Client: The target is an AraC family transcriptional regulator from Tateyamaria, possibly just one domain of it.

Target sequence: MADLFTLPAETLGGVIDTVPFAKRFQLIPDVFGRMDSAMAQAGIFFAGPQTALYRVTGEDMDIRIGVALRKPMPGFEMFDVAETRALHMRHHGAFDTLPQVYQALTAEVEARGLTRTGWAREVYRFMASESSLNICDVYMDVATA

Starting minibinder: SLEIIRMAMDLAKKSPKVAKAVRKAVEEVREEARREGLSGEEAMELLVLALSSIIIKYYLTKS

Predicted starting complex, target first:
């Protein structure tokens, strides 16, 4: 069941990049692993959920990967995420089953006559050893009226 | 996974772009499996990930 939300503006710290879309499966865990290590070394034990935002541009994507850091860490940059509206769906399961979520969100965008901005966001709420127990909130951004 | 493969094949029937991407993914996974000595299960996992990316890209860019 997809719900329409207003997502607040926020500041994240992490990585901004433009890479082939197919690389997201390697890039996202690599960045979060590097950030986890850097946070531990700096004595930072929590900074909110891990988040990836992306927009596809041809074969590439503009991607932003981060957490809500209060201040910069070496090797990472701070970036702002604007307030936006999005259709939301929670995914339970391994990440190779996410295509079904995107199919459902796209169908709901079409059914409601909404216009996509092109941005999507994945918020990783719970990352289990057993990947079938993962929880990811998926947001498909839509234009404001 | 058979569901992801089915979704990709269904999209390939109606999008030449997806069809081309699927063929390329199959060829690239076959080559990597040969080069790296991957098991059939390992190769299938790579294929499912590549097809998942193709499907998500399709829905994110659907006009």

Consultant: All structures and binding changes here come from a computational model of the interface, not from measurement.

Client: The first variant is V48S/K57Y. Binder V48 rests against target D96, while K57 meets target F21 and V56, hydrogen-bonds to the G58 backbone and forms a salt bridge with E59. What happens?

Consultant: It ranks higher and becomes the best design so far. S48 hydrogen-bonds to D96, and Y57 keeps the lysine's contacts except the salt bridge. Binder S1 and I4 also pick up target D96 and T97. A hydroxyl beside an acid and a ring against nonpolar side chains both seem suitable, though either could supply the gain.

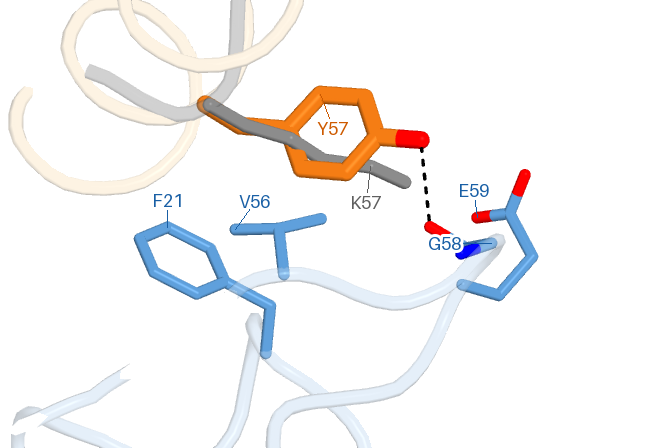
Binder K57Y beside target F21, V56, G58 and E59, with the old side chain gray, the new one orange and target residues blue. In every panel, a dashed line is a polar contact in that particular model; some don't hold up in repeat predictions, and the text doesn't count them.

Client: Building on that, what about K17R/S52I? Binder K17 has no lasting contact, and S52 lies against target D96 and P99.

Consultant: That ranks lower. R17 stays off the target. I52 adds target F25, but binder S1, I4 and M7 each lose a contact, so the extra bulk may displace the first helix.

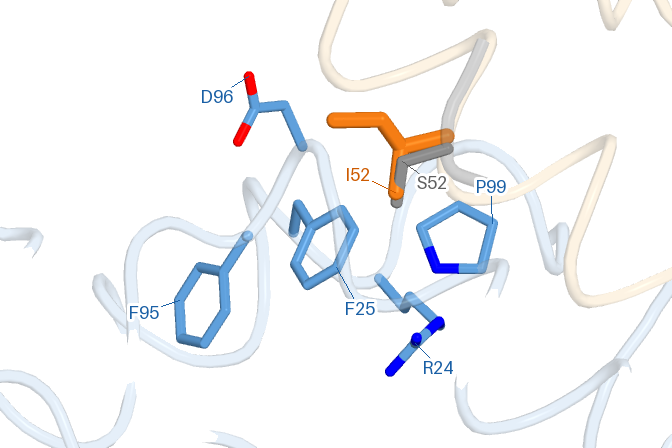
Binder S52I with target R24, F25, F95, D96 and P99.

Client: And Y57M/S63Q? Binder Y57 touches target F21, V56 and G58, while S63 grazes target E110.

Consultant: Binding is predicted to suffer. M57 touches target F21, V56 and E59 but loses the hydrogen bond to G58, which methionine is poorly equipped to make. The Q63 backbone bonds to target R116, apparently without compensating.

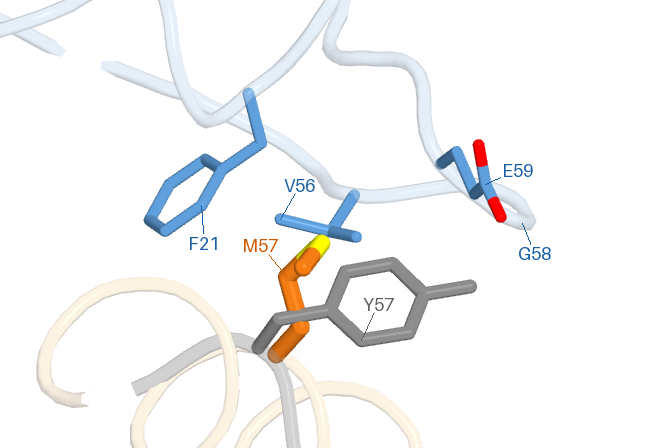
Binder Y57M with target F21, V56, G58 and E59.

Client: Next is E3L/S52V. Binder E3 only brushes target Q100, and S52 sits by target D96 and P99.

Consultant: It ranks worse. L3 settles against Q100, and V52 trades D96 for target F25. The binder's first helix again loses contacts, suggesting that even a modest branched side chain fits poorly at 52.

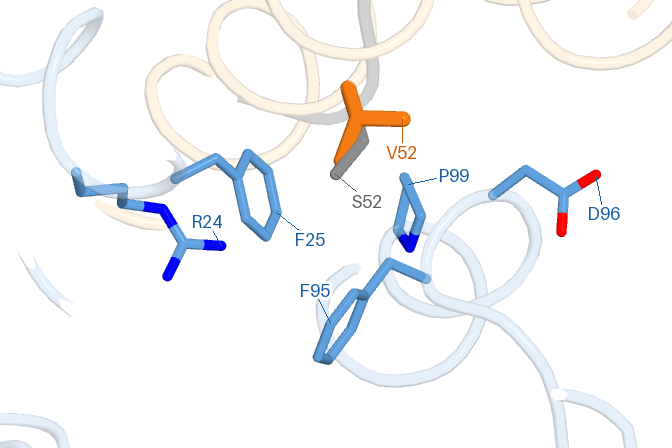
Binder S52V with target R24, F25, F95, D96 and P99.

Client: How about E3A/S53F/K62I? Binder E3 skims target Q100, and S53 skims target F21, R24 and F25. K62 pairs with target E110 and bonds through its backbone to R116.

Consultant: This ranks far lower. A3 remains marginal, F53 presses against R24 and F25, and I62 gains target T106 but loses the salt bridge. Crowding by the ring or the missing charge could be responsible.

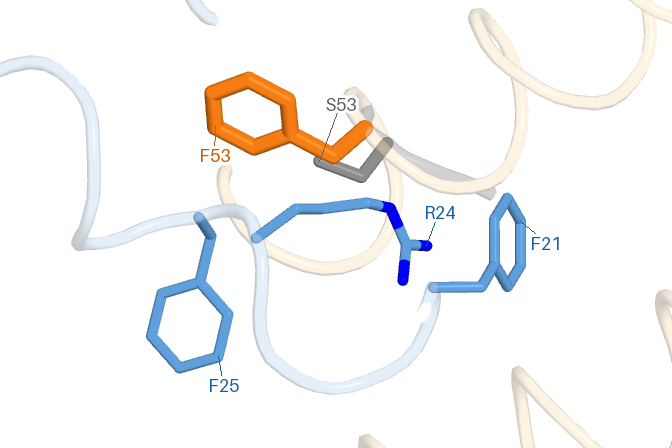
Binder S53F with target F21, R24 and F25.

Client: What of S48A/K62M? Binder S48 hydrogen-bonds to target D96, and K62 engages target E110 and R116.

Consultant: The pair is predicted to impair binding. A48 falls out of contact, and M62 keeps the backbone bond but exchanges E110 for target T106. Losing either polar interaction could explain it.

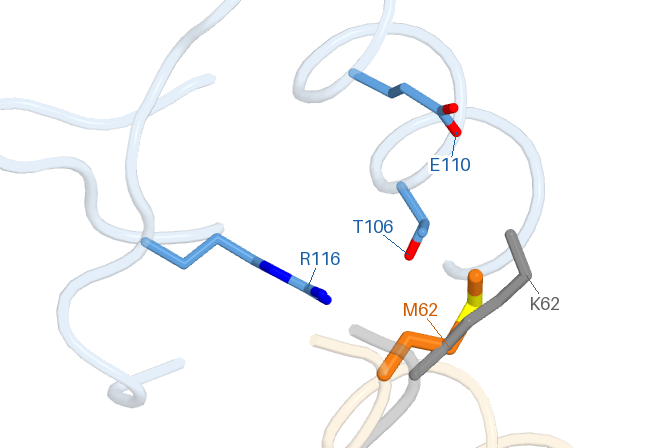
Binder K62M with target T106, E110 and R116.

Client: Then E3F/S52E/I56V. Binder E3 is just within reach of target Q100, S52 meets target D96 and P99, and I56 nestles among target F21, L98, P99 and Y102.

Consultant: It ranks below the best design so far. F3 lies against Q100, E52 forms a salt bridge with target R24, and the shorter V56 loses L98 while gaining R24. Binder S1 and S48 both lose their hydrogen bonds to D96, which may outweigh the new charge pair.

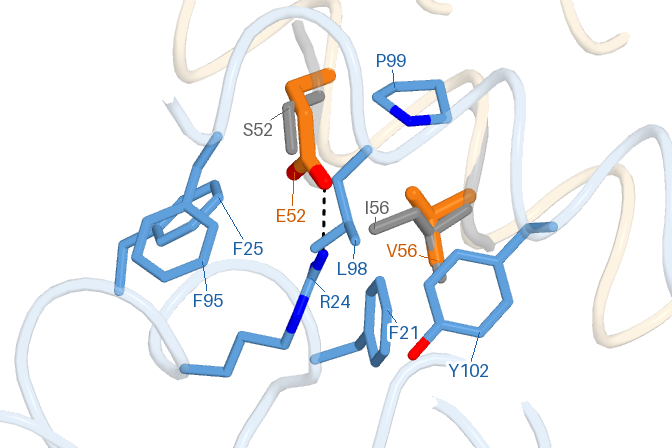
Binder I56V and S52E with target F21, R24, F25, F95, L98, P99 and Y102.

Client: And I4T/L49V/S52D? Binder I4 covers target D96, T97 and P99, L49 touches F25 and D96, and S52 touches D96 and P99.

Consultant: That ranks much worse. T4 has only a hydrogen bond to the D96 backbone, V49 retains only F25, and D52 puts an acid beside acidic D96. Binder S1 and S48 lose their bonds too. Thinner packing and charge repulsion are both plausible causes.

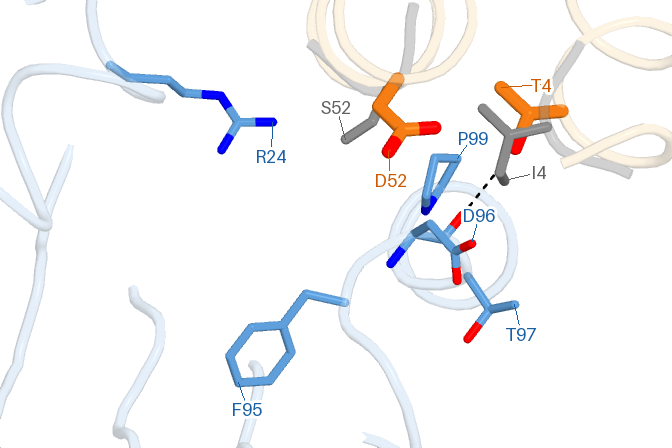
Binder S52D and I4T with target R24, F95, D96, T97 and P99.

Client: How does I55Y/S63K fare? Binder I55 leans on target P99, and S63 is at the fringe of target E110.

Consultant: It ranks far lower, and the binder cannot be placed reliably, so there are no contacts to interpret. Tyrosine may be too large beside P99, but that is a guess.

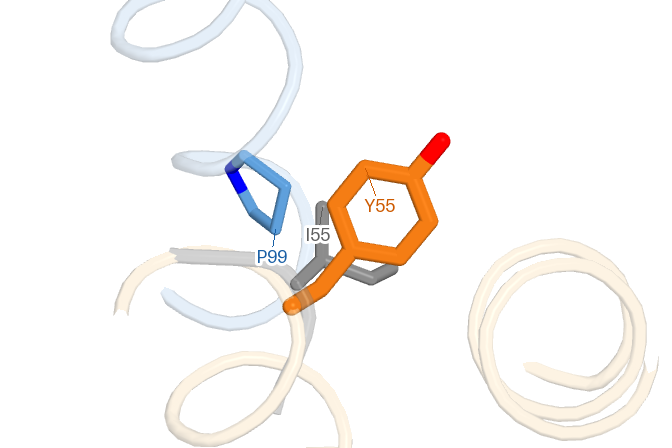
Binder I55Y with target P99.

Client: Now S52N/K62R. Binder S52 adjoins target D96 and P99, and K62 interacts with target E110 and R116.

Consultant: This ranks lower. R62 preserves both interactions, while N52 hydrogen-bonds to target R24 and the F95 backbone. Yet binder S1 and S48 lose their bonds to D96. Every replacement at 52, polar or not, is larger than serine and accompanies the loss of the S1 bond, so space there is probably tight.

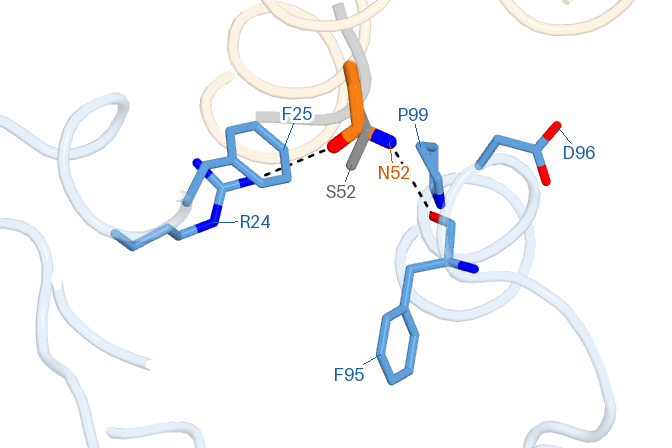
Binder S52N with target R24, F25, F95, D96 and P99.

Client: What about I4Y/Y57W? Binder I4 spans target D96, T97 and P99, and Y57 contacts target F21, V56 and G58.

Consultant: It is predicted to impair binding severely. Y4 keeps only D96, W57 loses V56, and the bonds from binder S1 and S48 disappear. Both residues are bigger yet touch less, suggesting a poor match of shape.

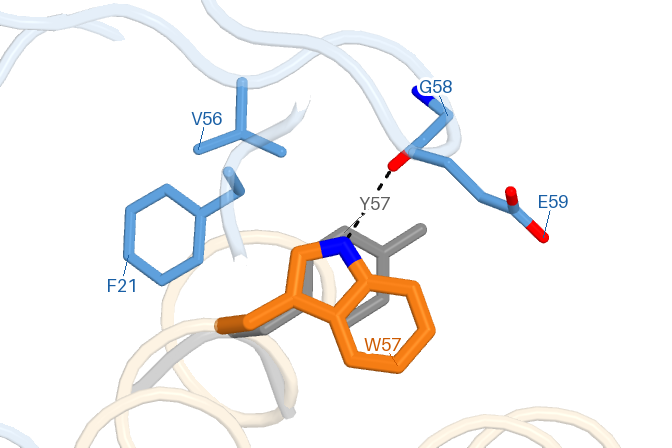
Binder Y57W with target F21, V56, G58 and E59.

Client: Next, E41R/L60Q. Binder E41 is away from the interface, while L60 sits among target F21, Y54, V56 and Y102.

Consultant: This ranks higher and is now the best design so far. Q60 gives up F21 and V56, keeps both tyrosines and hydrogen-bonds to target R116. The site may suit a chain with a polar tip, although R41, which makes no contact, could help indirectly.

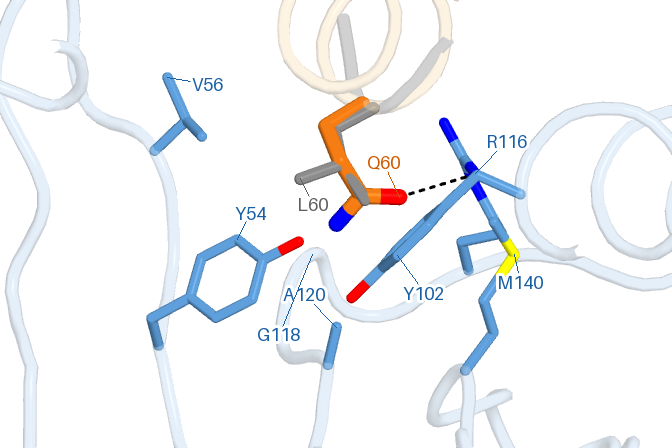
Binder L60Q with target Y54, V56, Y102, R116, G118, A120 and M140.

Client: On that design, what does L2E/L38M do? Neither binder residue holds on to the target.

Consultant: The ranking is essentially unchanged, so the changes are not kept. E2 and M38 also stay clear of the target, which probably explains the indifference.

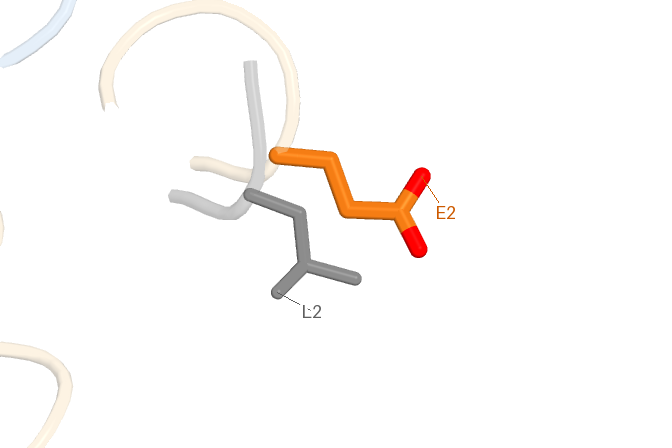
Binder L2E, with no target residue near enough to draw.

Client: And A21S/R23K/S53T? Binder A21 and R23 lie outside the interface, and S53 lightly touches target F21, A22, R24 and F25.

Consultant: It is predicted to improve binding and becomes the best design so far. T53 sits firmly against target F21, A22 and R24, while binder S21 and K23 make no contact. Threonine's extra methyl plausibly fills a small gap, though no variant tests it alone.

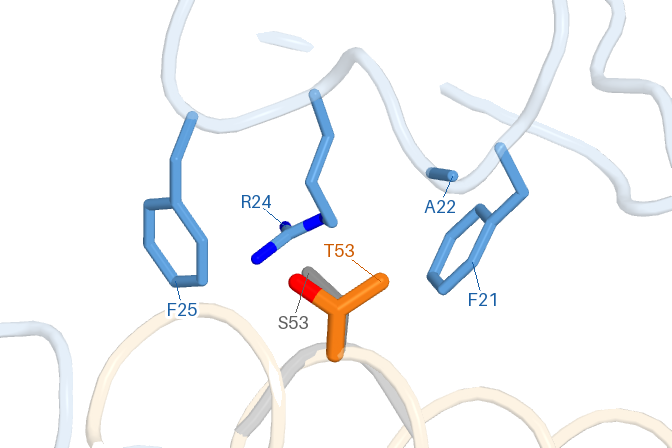
Binder S53T with target F21, A22, R24 and F25.

Client: From there, how about I4Y/I55F? Binder I4 touches target D96, T97 and P99, and I55 shares P99.

Consultant: That ranks far worse. Both rings reach P99, but Y4 loses T97, and binder S1 and S48 lose their bonds to D96. Along with the earlier tyrosines at 4 and 55, this suggests that rings crowd the area.

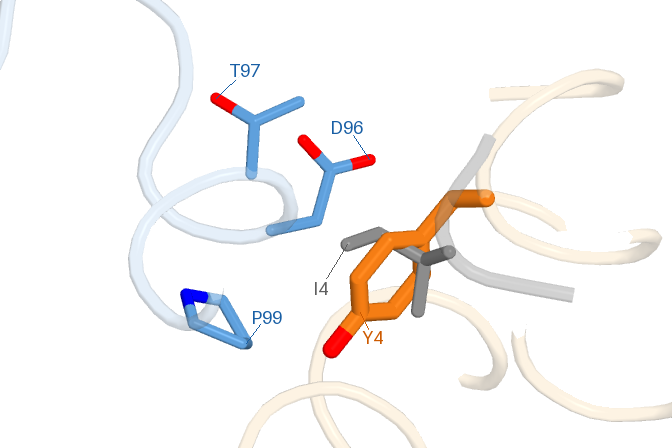
Binder I4Y with target D96, T97 and P99.

Client: What about L49F/Y59S? Binder L49 meets target F25 and D96. Binder Y59 lies along target Y102, Q103 and T106, hydrogen-bonding to Q103 and, through its backbone, to R116.

Consultant: The ranking drops sharply. F49 keeps the leucine's partners, but S59 scarcely reaches the target and makes neither hydrogen bond. Losing the tyrosine's broad surface is the likelier cause.

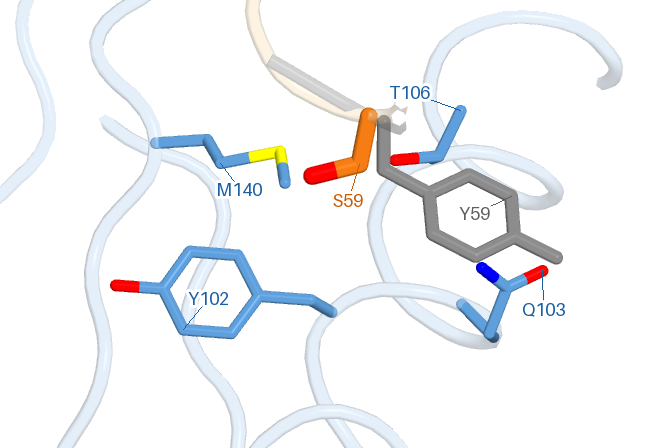
Binder Y59S with target Y102, Q103, T106 and M140.

Client: And S1R/T53F? The backbone of binder S1 bonds to target D96, and T53 fits against target F21, A22 and R24.

Consultant: It ranks much lower. R1 forms a salt bridge with D96 and F53 swaps R24 for target F25, but binder I4, S48 and L49 each lose a contact. Both variants with F53 fall steeply, so the ring probably exceeds the available room.

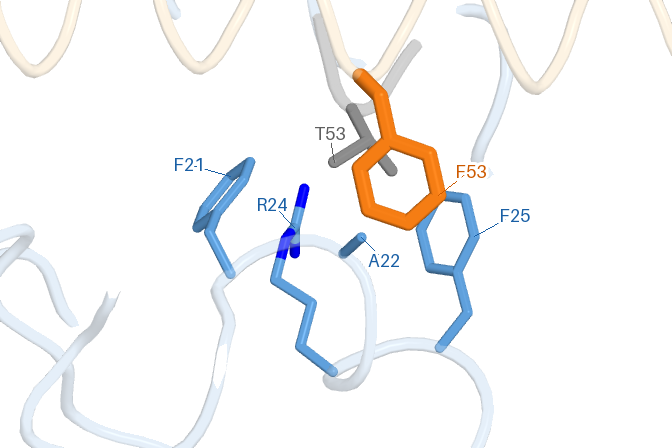
Binder T53F with target F21, A22, R24 and F25.

Client: How does S48V/Y57H/Q60L do? Binder S48 bonds to target D96, Y57 touches target F21, V56 and G58, and Q60 meets target Y54, Y102 and R116.

Consultant: It ranks far below the best design so far. V48 and L60 restore the starting residues, giving up the hydrogen bonds to D96 and R116, although L60 regains F21 and V56. The smaller H57 loses V56. These losses likely add up, but their shares cannot be separated.

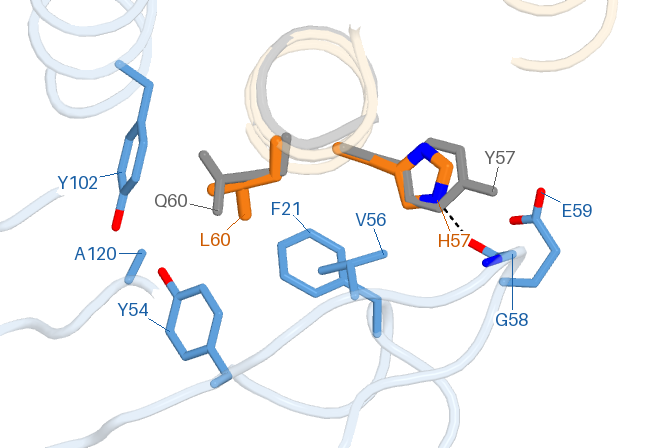
Binder Q60L and Y57H with target F21, Y54, V56, G58, E59, Y102 and A120.

Client: Which design is best overall?

Consultant: The one carrying A21S/R23K/E41R/V48S/S53T/K57Y/L60Q. It ranks far higher than the start, and its interface is predicted with confidence.

Final sequence: SLEIIRMAMDLAKKSPKVAKSVKKAVEEVREEARREGLSGREAMELLSLALSTIIIYYYQTKS

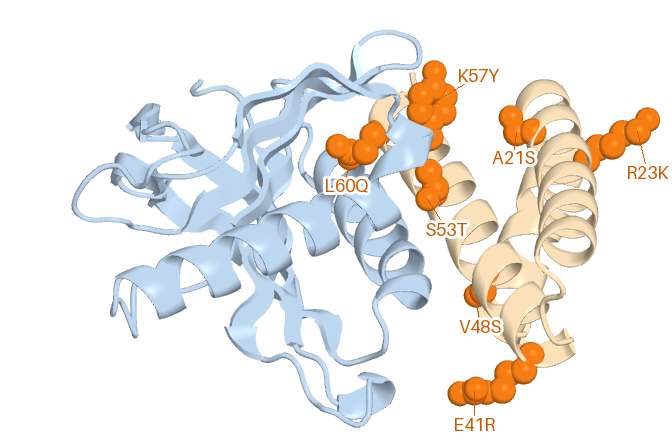
The final complex, with the target pale blue, the binder pale orange and side chains that differ from the start as orange spheres.

Client: So what does this target want from a binder?

Consultant: The predictions favor an interface carried by the binder's third helix and supported by its first. Around target P99 they favor aliphatic side chains: binder I4, M7, I55 and I56, with L49 nearby against target F25. Beside target D96 they favor small hydroxyl residues, binder S48 and S52, and beside target F21 and A22, threonine at 53.

Tyrosine is favored at binder 57, where it meets target F21, V56 and G58, and at binder 59, along target Y102, Q103 and T106. Glutamine at 60 combines contact with target Y54 and Y102 and a hydrogen bond to R116. The case for binder K62 is weaker, since its salt bridge is not seen in the final interface.

The predictions disfavor rings at binder 4, 53 and 55, larger residues at 52, and shrinking 59. Every variant combines changes, so these preferences are inferences, but new contacts repeatedly fail to pay when existing ones around target D96 are lost.